The target is UPF0235 protein BHV28_11130 from Tokpelaia.

Target sequence: MFYREEKDGLTLFVRLTPKAAKDTIVGVEETGDGKSHLSVRIRAVPEDGKANKALIKFLAKEMKIPASAFQLAAGATARLKQLHISGHAGEIAQRFADKLK

Starting binder: SERAERFIEQEVDLIRHLLEVIPEGKSITADKAVEIARRDPKAAVEFILGLYDEIERLVKGASEKDRKFVEDFVREEIANLRAFRRRLQ

The two are predicted to dock like this:
């Protein structure tokens, strides 16, 4: 599963690809070890946290969730990242599911 | 399997992305890996690893910023491919 429900929100597992032609949710993919993640492409360059900030802004817009609800929990300098999204976990999960259909 | 083919397709997409970022990358193509994976996923992995070796050689002459981006990207993808290869046993 590309996310984990928490008491106070949802942890999203994301693999970020920077310097892309456009901002896009590619879909759910597996890494070589068989773990699932949401694959996202972002136009922003990776330097100075620019890609991280752009990722949050993009997902917040796409899910209609305030950007302030998002927190980078792990992976600041890695392509594999964990984002914590504050709120009702079931609702957040449903928004991602609806976008991926 | 289908899982193995799907993983190789995802990796080919990533290589295509990386090659578009590198000016010299347009002479390299990863499309053959998908055909190989239908018959032999291990051979497809080795083919892609060979492409990454070639890409690393090409970026040695690039700017420091571009070289670092590509080297970090390639290092992560090589580890990803090796993990997949271990599961093919």
């Amino acid at each position: 599963m590309f996310y984990r429900e928490e008491k106070d929100g949802l942890t999203l597992f994301v693999r970020l690809t920077p310097k892309a032609a456009k901002d896009t949710i590619v879909g759910v993919e597996e890494t070589g070890d068989g773990k699932s993640h949401l694959s996202v492409r972002i136009r922003a360059v990776p330097e100075d946290g620019k890609a991280n900030k752009a990722l949050i802004k993009f997902l917040a817009k796409e899910m209609k969730i305030p950007a302030s609800a998002f927190q980078l929990a792990a992976g600041a300098t890695a392509r594999l990242k964990q984002l914590h999204i504050s709120g009702h976990a079931g609702e957040i999960a449903q928004r991602f599911a609806d976008k991926l259909k | 399997s289908e899982r193995a083919e799907r993983f190789i397709e995802q990796e080919v997409d990533l290589i295509r992305h990386l090659l578009e970022v590198i000016p010299e990358g347009k002479s390299i193509t990863a499309d053959k890996a998908v055909e190989i994976a239908r018959r032999d996923p291990k051979a497809a992995v080795e083919f892609i690893l060979g492409l990454y070796d070639e890409i690393e050689r090409l970026v040695k002459g690039a700017s420091e910023k571009d070289r670092k981006f590509v080297e970090d990207f390639v290092r992560e993808e090589i580890a990803n491919l090796r993990a997949f290869r271990r599961r093919l046993q």

All structures and outcomes here are computed predictions, untested by experiment.

Problem: Binder Leu14, in helix 1, grazes the target's Arg15, Thr17 and Arg79. Binder Glu76, in helix 4, forms a salt bridge with that Arg79. Does Leu14→Phe + Glu76→Leu compromise predicted binding relative to the starting design, our first reference?

Solution: Yes, severely. Both new side chains pack against target Arg79, and Leu76 also reaches target Leu80, but the salt bridge is gone. Nonpolar contact probably cannot replace that charge pairing.

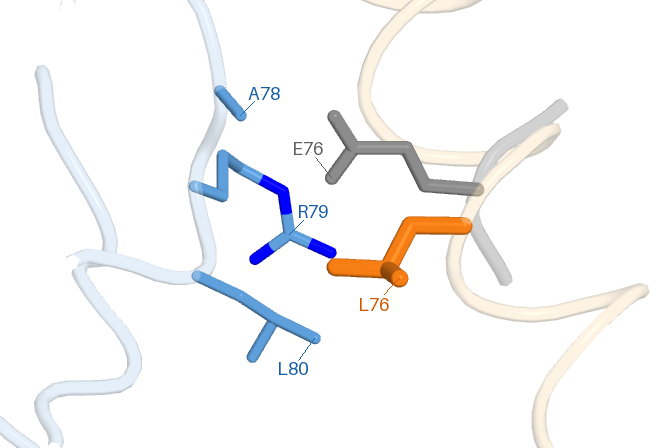
Glu76→Leu near target Arg79 and Leu80, with the old side chain gray, the new one orange and target residues blue. These views use one predicted model apiece and draw its polar contacts as dashes; the text follows the consensus of the predictions, so the two can differ.

Problem: Binder His17, in helix 1, rests on target Thr17 and Ala20 and hydrogen-bonds to the target's Pro18 backbone. Binder Leu19 makes no lasting contact. Does His17→Glu + Leu19→Ile leave predicted binding intact?

Solution: Yes, and it improves it, making this variant the reference. Glu17 forms a salt bridge with target Arg41 and a hydrogen bond to the target's Ala21 backbone. These may explain the gain, though Ile19, still without steady contact, could contribute indirectly.

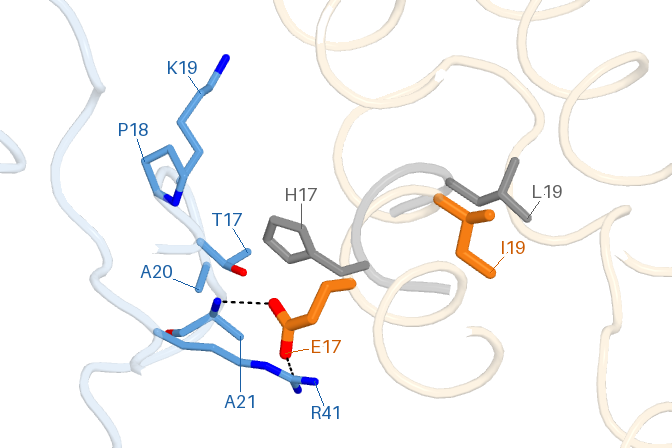
His17→Glu + Leu19→Ile, with target Thr17, Ala20, Ala21 and Arg41.

Problem: Binder Glu17 also packs against target Ala20 and Arg41. What is the predicted binding outcome of Glu17→Gln?

Solution: A reduction, so Glu17 stays. Glutamine keeps the packing but loses both the salt bridge and the backbone hydrogen bond, which seem to matter in this reference.

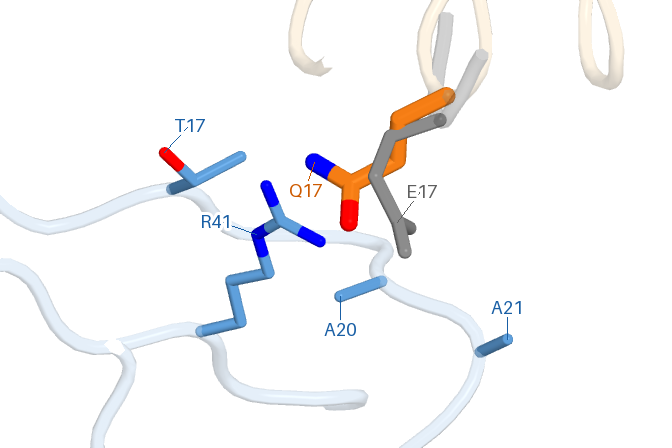
Glu17→Gln beside target Ala20, Ala21 and Arg41.

Problem: Binder Leu14 only brushes target Arg15, Thr17, Arg41 and Arg79, while Glu77 in helix 4 pairs with target Arg15 and Arg79. Does Leu14→Asp + Glu77→Pro compromise predicted binding?

Solution: No, it is an improvement, and both substitutions carry forward. Asp14 takes over the salt bridges to both arginines and hydrogen-bonds to target Thr17, while Pro77 hardly makes contact. Binder Glu11 also pairs with target Arg15, though binder Asp66 loses target Lys19. The acid may be better placed at 14, but proline, which can bend a helix, may share the credit.

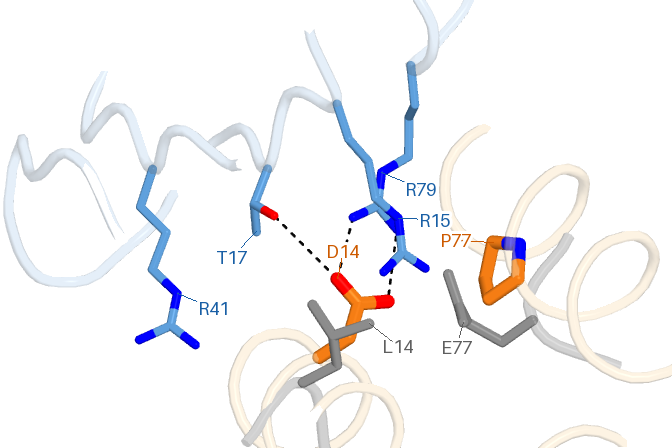
Leu14→Asp + Glu77→Pro among target Arg15, Thr17, Arg41 and Arg79.

Problem: In binder helix 4, Lys65 grazes target Glu47, and Asn80 packs on target Thr31 and hydrogen-bonds to the target's Gly32 backbone. Does Lys65→Asp + Asn80→Asp leave modelled binding intact?

Solution: No, it impairs it greatly, and no reliable bound arrangement emerges. Asp65 might repel target Glu47, and Asp80 lacks the amide that can donate a hydrogen bond. Either could be responsible.

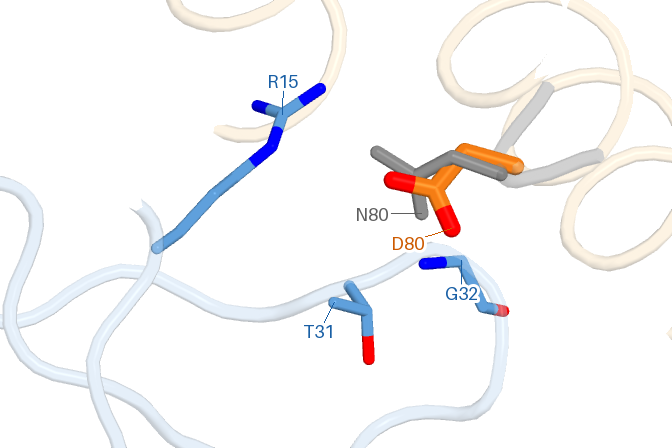
Asn80→Asp near target Thr31 and Gly32.

Problem: Binder Glu11, in helix 1, pairs with target Arg15 but lies near the like-charged target Glu29. Binder Glu17 packs on target Thr17 and pairs with target Arg41. What is the predicted outcome of Glu11→Tyr + Glu17→Gln?

Solution: A large reduction, with the binder's placement uncertain. Two acids that paired with arginines go at once, so this variant alone cannot say which matters.

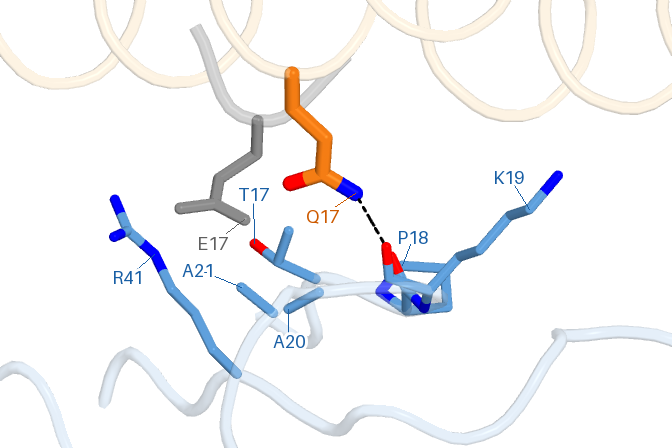
Glu17→Gln with target Thr17, Ala20 and Arg41.

Problem: Binder Glu76 now pairs with target Arg15 and packs on target Arg79 and Leu80. Binder Arg87, late in helix 4, hydrogen-bonds to the target's Gly32 backbone and rests on target Asp33. Does Glu76→Leu + Arg87→His compromise predicted binding?

Solution: Yes, heavily, leaving no dependable model of the complex. Leucine cannot form the salt bridge, and the shorter histidine may fall short of the target's loop.

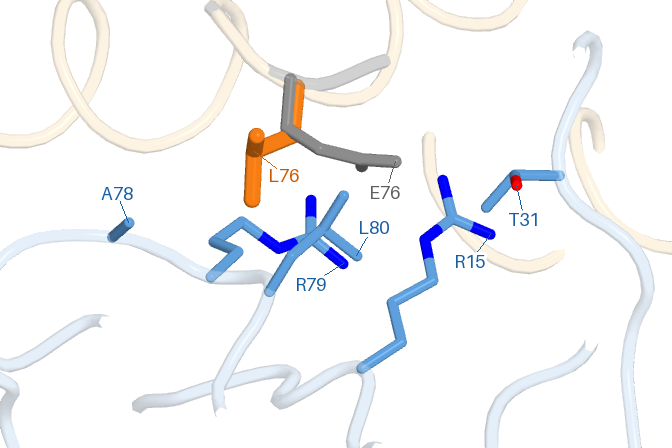
Glu76→Leu overlaid on the reference pose, near target Arg15, Arg79 and Leu80.

Problem: Binder Glu17 still contacts target Thr17 and pairs with target Arg41. With Asp14 and Pro77 in the binder, does Glu17→Gln alone leave predicted binding intact?

Solution: Yes, and it improves it, so Gln17 joins the reference. It packs on the same residues without the salt bridge, and binder Val21 loses contact with target Lys19. The contacts do not explain the gain; perhaps the nearby Asp14 makes another acid less useful. A substitution that hurt before now helps, which also points to Tyr11 as the trouble in the Glu11→Tyr + Glu17→Gln variant.

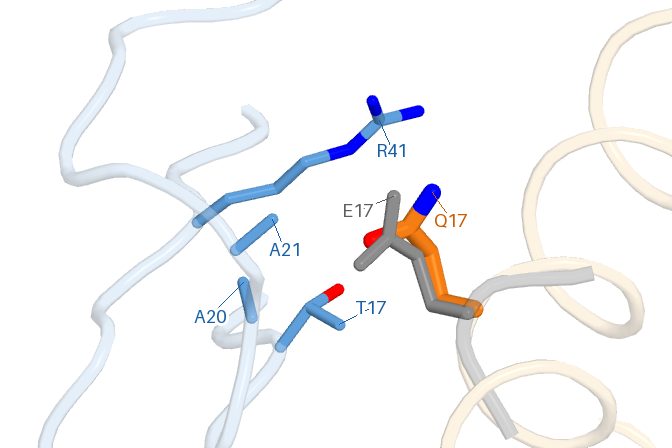
Glu17→Gln next to target Thr17 and Arg41.

Problem: Binder Glu11 sits between the target's oppositely charged Arg15 and Glu29, and binder Gln17 packs on target Thr17 and Arg41. What is the predicted outcome of Glu11→Arg + Gln17→Glu?

Solution: A steep reduction. Arg11 pairs with target Glu29 but brings positive charge close to target Arg15, and binder Gln10 loses its hydrogen bond to the target's Glu30 backbone. Glu17 regains its bridge to target Arg41 but undoes the previous improvement. Both probably contribute, with Arg15 apparently the more valuable partner for binder position 11.

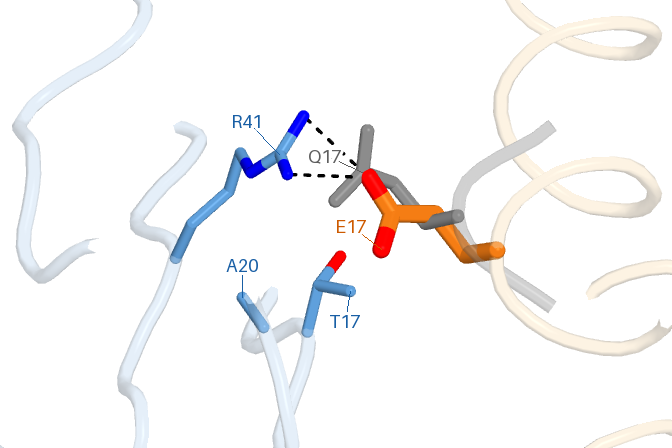
Gln17→Glu near target Thr17, Ala20 and Arg41.

Problem: Binder Gln10, in helix 1, packs on target Glu29 and hydrogen-bonds to the target's Glu30 backbone. Binder Asn80 does likewise with target Thr31 and Gly32. Does Gln10→Phe + Asn80→Glu compromise predicted binding?

Solution: Yes, badly, and the binder finds no convincing position. Both amides are replaced by side chains unable to donate a hydrogen bond, a plausible cause.

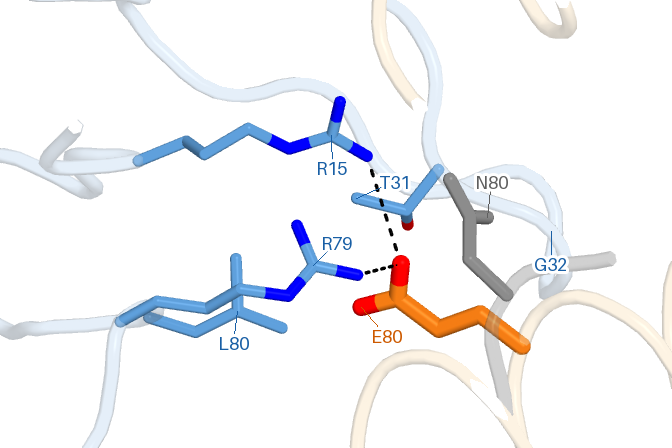
Asn80→Glu with target Arg15, Thr31 and Gly32.

Problem: Binder Gln17 lies against target Thr17 and Arg41. Does Gln17→Ile leave predicted binding intact?

Solution: No, it impairs it sharply, and the bound pose becomes uncertain. A branched, nonpolar side chain probably suits this polar patch less well than flexible glutamine or glutamate.

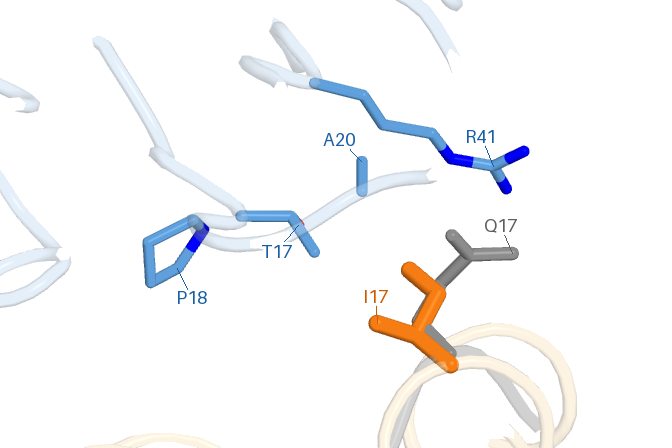
Gln17→Ile overlaid on the reference pose, beside target Thr17 and Arg41.

Problem: Binder Asn80 rests on target Thr31 and bonds to the target's Gly32 backbone. What is the predicted outcome of Asn80→Gln?

Solution: A large reduction, with no trustworthy placement. Glutamine keeps the amide and adds just one methylene, so side-chain length appears critical here.

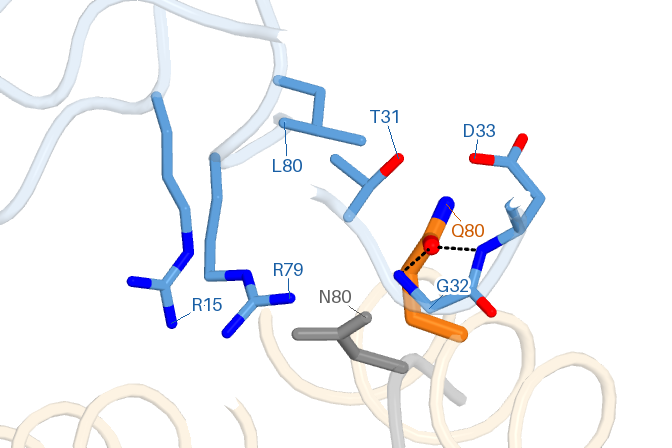
Asn80→Gln near target Thr31, Gly32 and Asp33.

Problem: Binder Phe69, in helix 4, packs on target Lys19 and Pro46, both in loops, while binder Asn80 holds target Thr31 and Gly32. Does Phe69→Ala + Asn80→Glu compromise predicted binding?

Solution: Yes, greatly, and the complex is poorly defined. Alanine removes the ring's packing surface, but the longer, charged Glu80 might suffice to explain the loss.

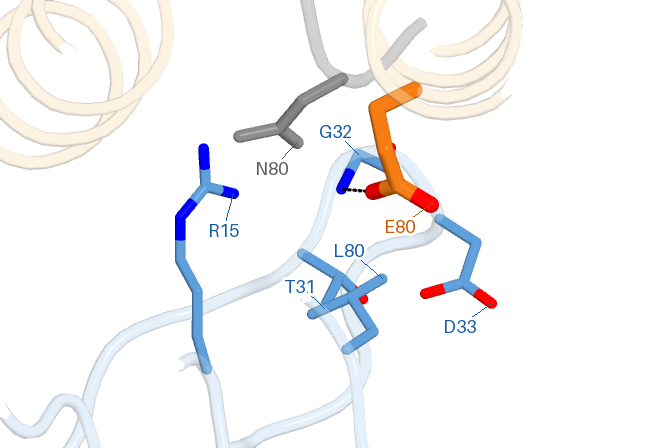
Asn80→Glu beside target Thr31, Gly32 and Asp33.

Problem: Binder Asp14 pairs with target Arg15 and Arg79, and Phe84 in helix 4 covers target Gly32. Does Asp14→Glu + Phe84→Leu leave predicted binding intact?

Solution: No, it impairs it severely, with no reliable pose. Although charge and hydrophobic character are kept, glutamate may overshoot the arginines, or leucine may cover the glycine less well than a flat ring.

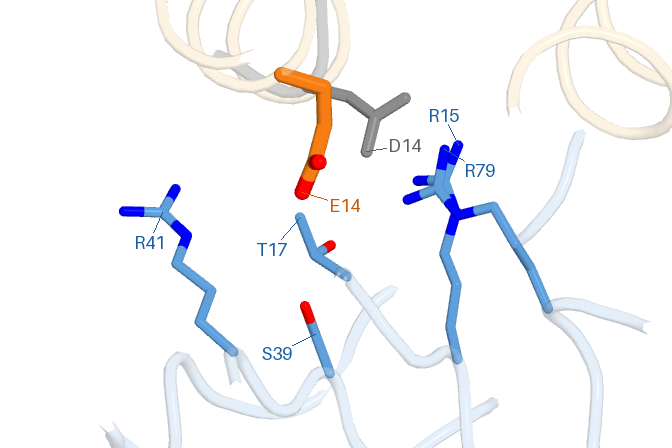
Asp14→Glu overlaid on the reference pose, among target Arg15, Arg41 and Arg79.

Problem: Binder Glu76 packs on target Arg15, Arg79 and Leu80, forming a salt bridge with the first. What is the predicted outcome of Glu76→Ser?

Solution: A major reduction, leaving the binder's position unresolved. Serine is polar but short and neutral. Together with the leucine variants, this suggests that the site needs a negative charge with enough reach.

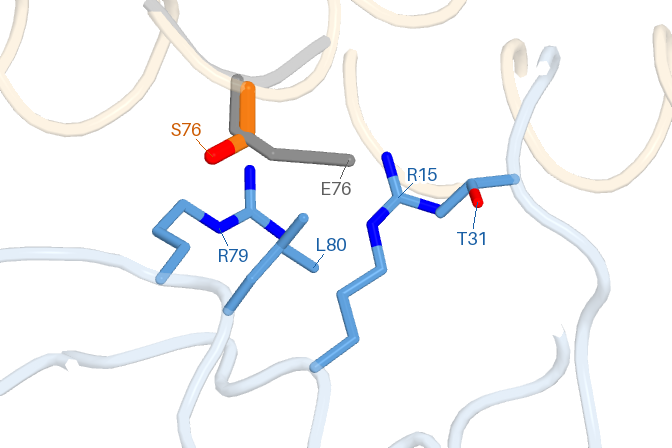
Glu76→Ser overlaid on the reference pose, near target Arg15, Arg79 and Leu80.

Problem: Binder Asp14 bridges target Arg15 and Arg79, and binder Asn80 bonds to the target's Gly32 backbone. Does Asp14→Asn + Asn80→Gln compromise predicted binding?

Solution: Yes, drastically, with no credible bound arrangement. Asn14 cannot form salt bridges, but Gln80 was already very damaging alone, so the cost of neutralizing position 14 remains unknown.

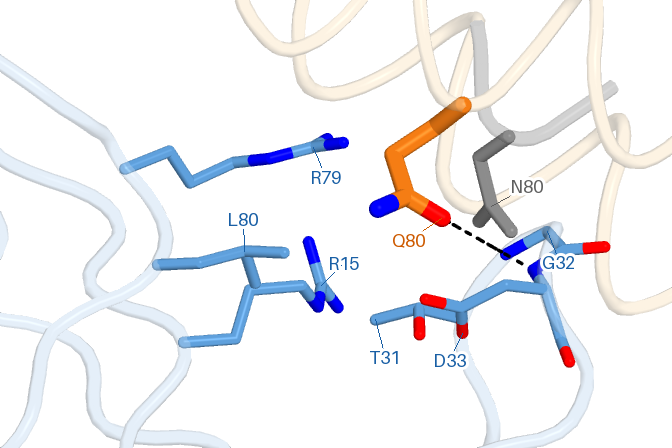
Asn80→Gln with target Thr31, Gly32 and Asp33.

The best design carries Leu14→Asp + His17→Gln + Leu19→Ile + Glu77→Pro. It is predicted to bind far better than the start, with a confidently modelled interface.

Final binder: SERAERFIEQEVDDIRQLIEVIPEGKSITADKAVEIARRDPKAAVEFILGLYDEIERLVKGASEKDRKFVEDFVREPIANLRAFRRRLQ

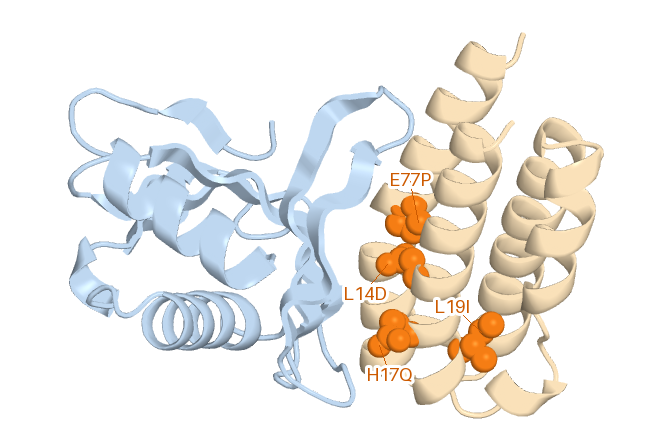
The final complex, with the target pale blue, the binder pale orange and side chains that differ from the start as orange spheres.

The predictions favor a binder that presents acids to the target's arginines: Glu11, Asp14 and Glu76 all pair with target Arg15, and Asp14 also with target Arg79. Binder position 17, against target Thr17 and Arg41, prefers a flexible polar side chain, with glutamine ahead of glutamate once Asp14 and Pro77 are present.

Along the target's stretch from Glu29 to Asp33, the models favor backbone hydrogen bonds from binder Gln10, Asn80 and Arg87, with binder Phe7 and Phe84 packing on target Gly32. Binder Phe69 covers target Lys19 and Pro46, and binder Phe73 covers target Thr17, Pro18 and Arg79, though none of the aromatics was changed alone.

The clearest predicted things to avoid in the binder are lengthening Asn80, trading Glu76 for a small neutral residue and placing isoleucine at 17. Paired substitutions also argue against tyrosine or arginine at 11. An extra salt bridge is not automatically a gain, since its value appears to depend on the residues around it.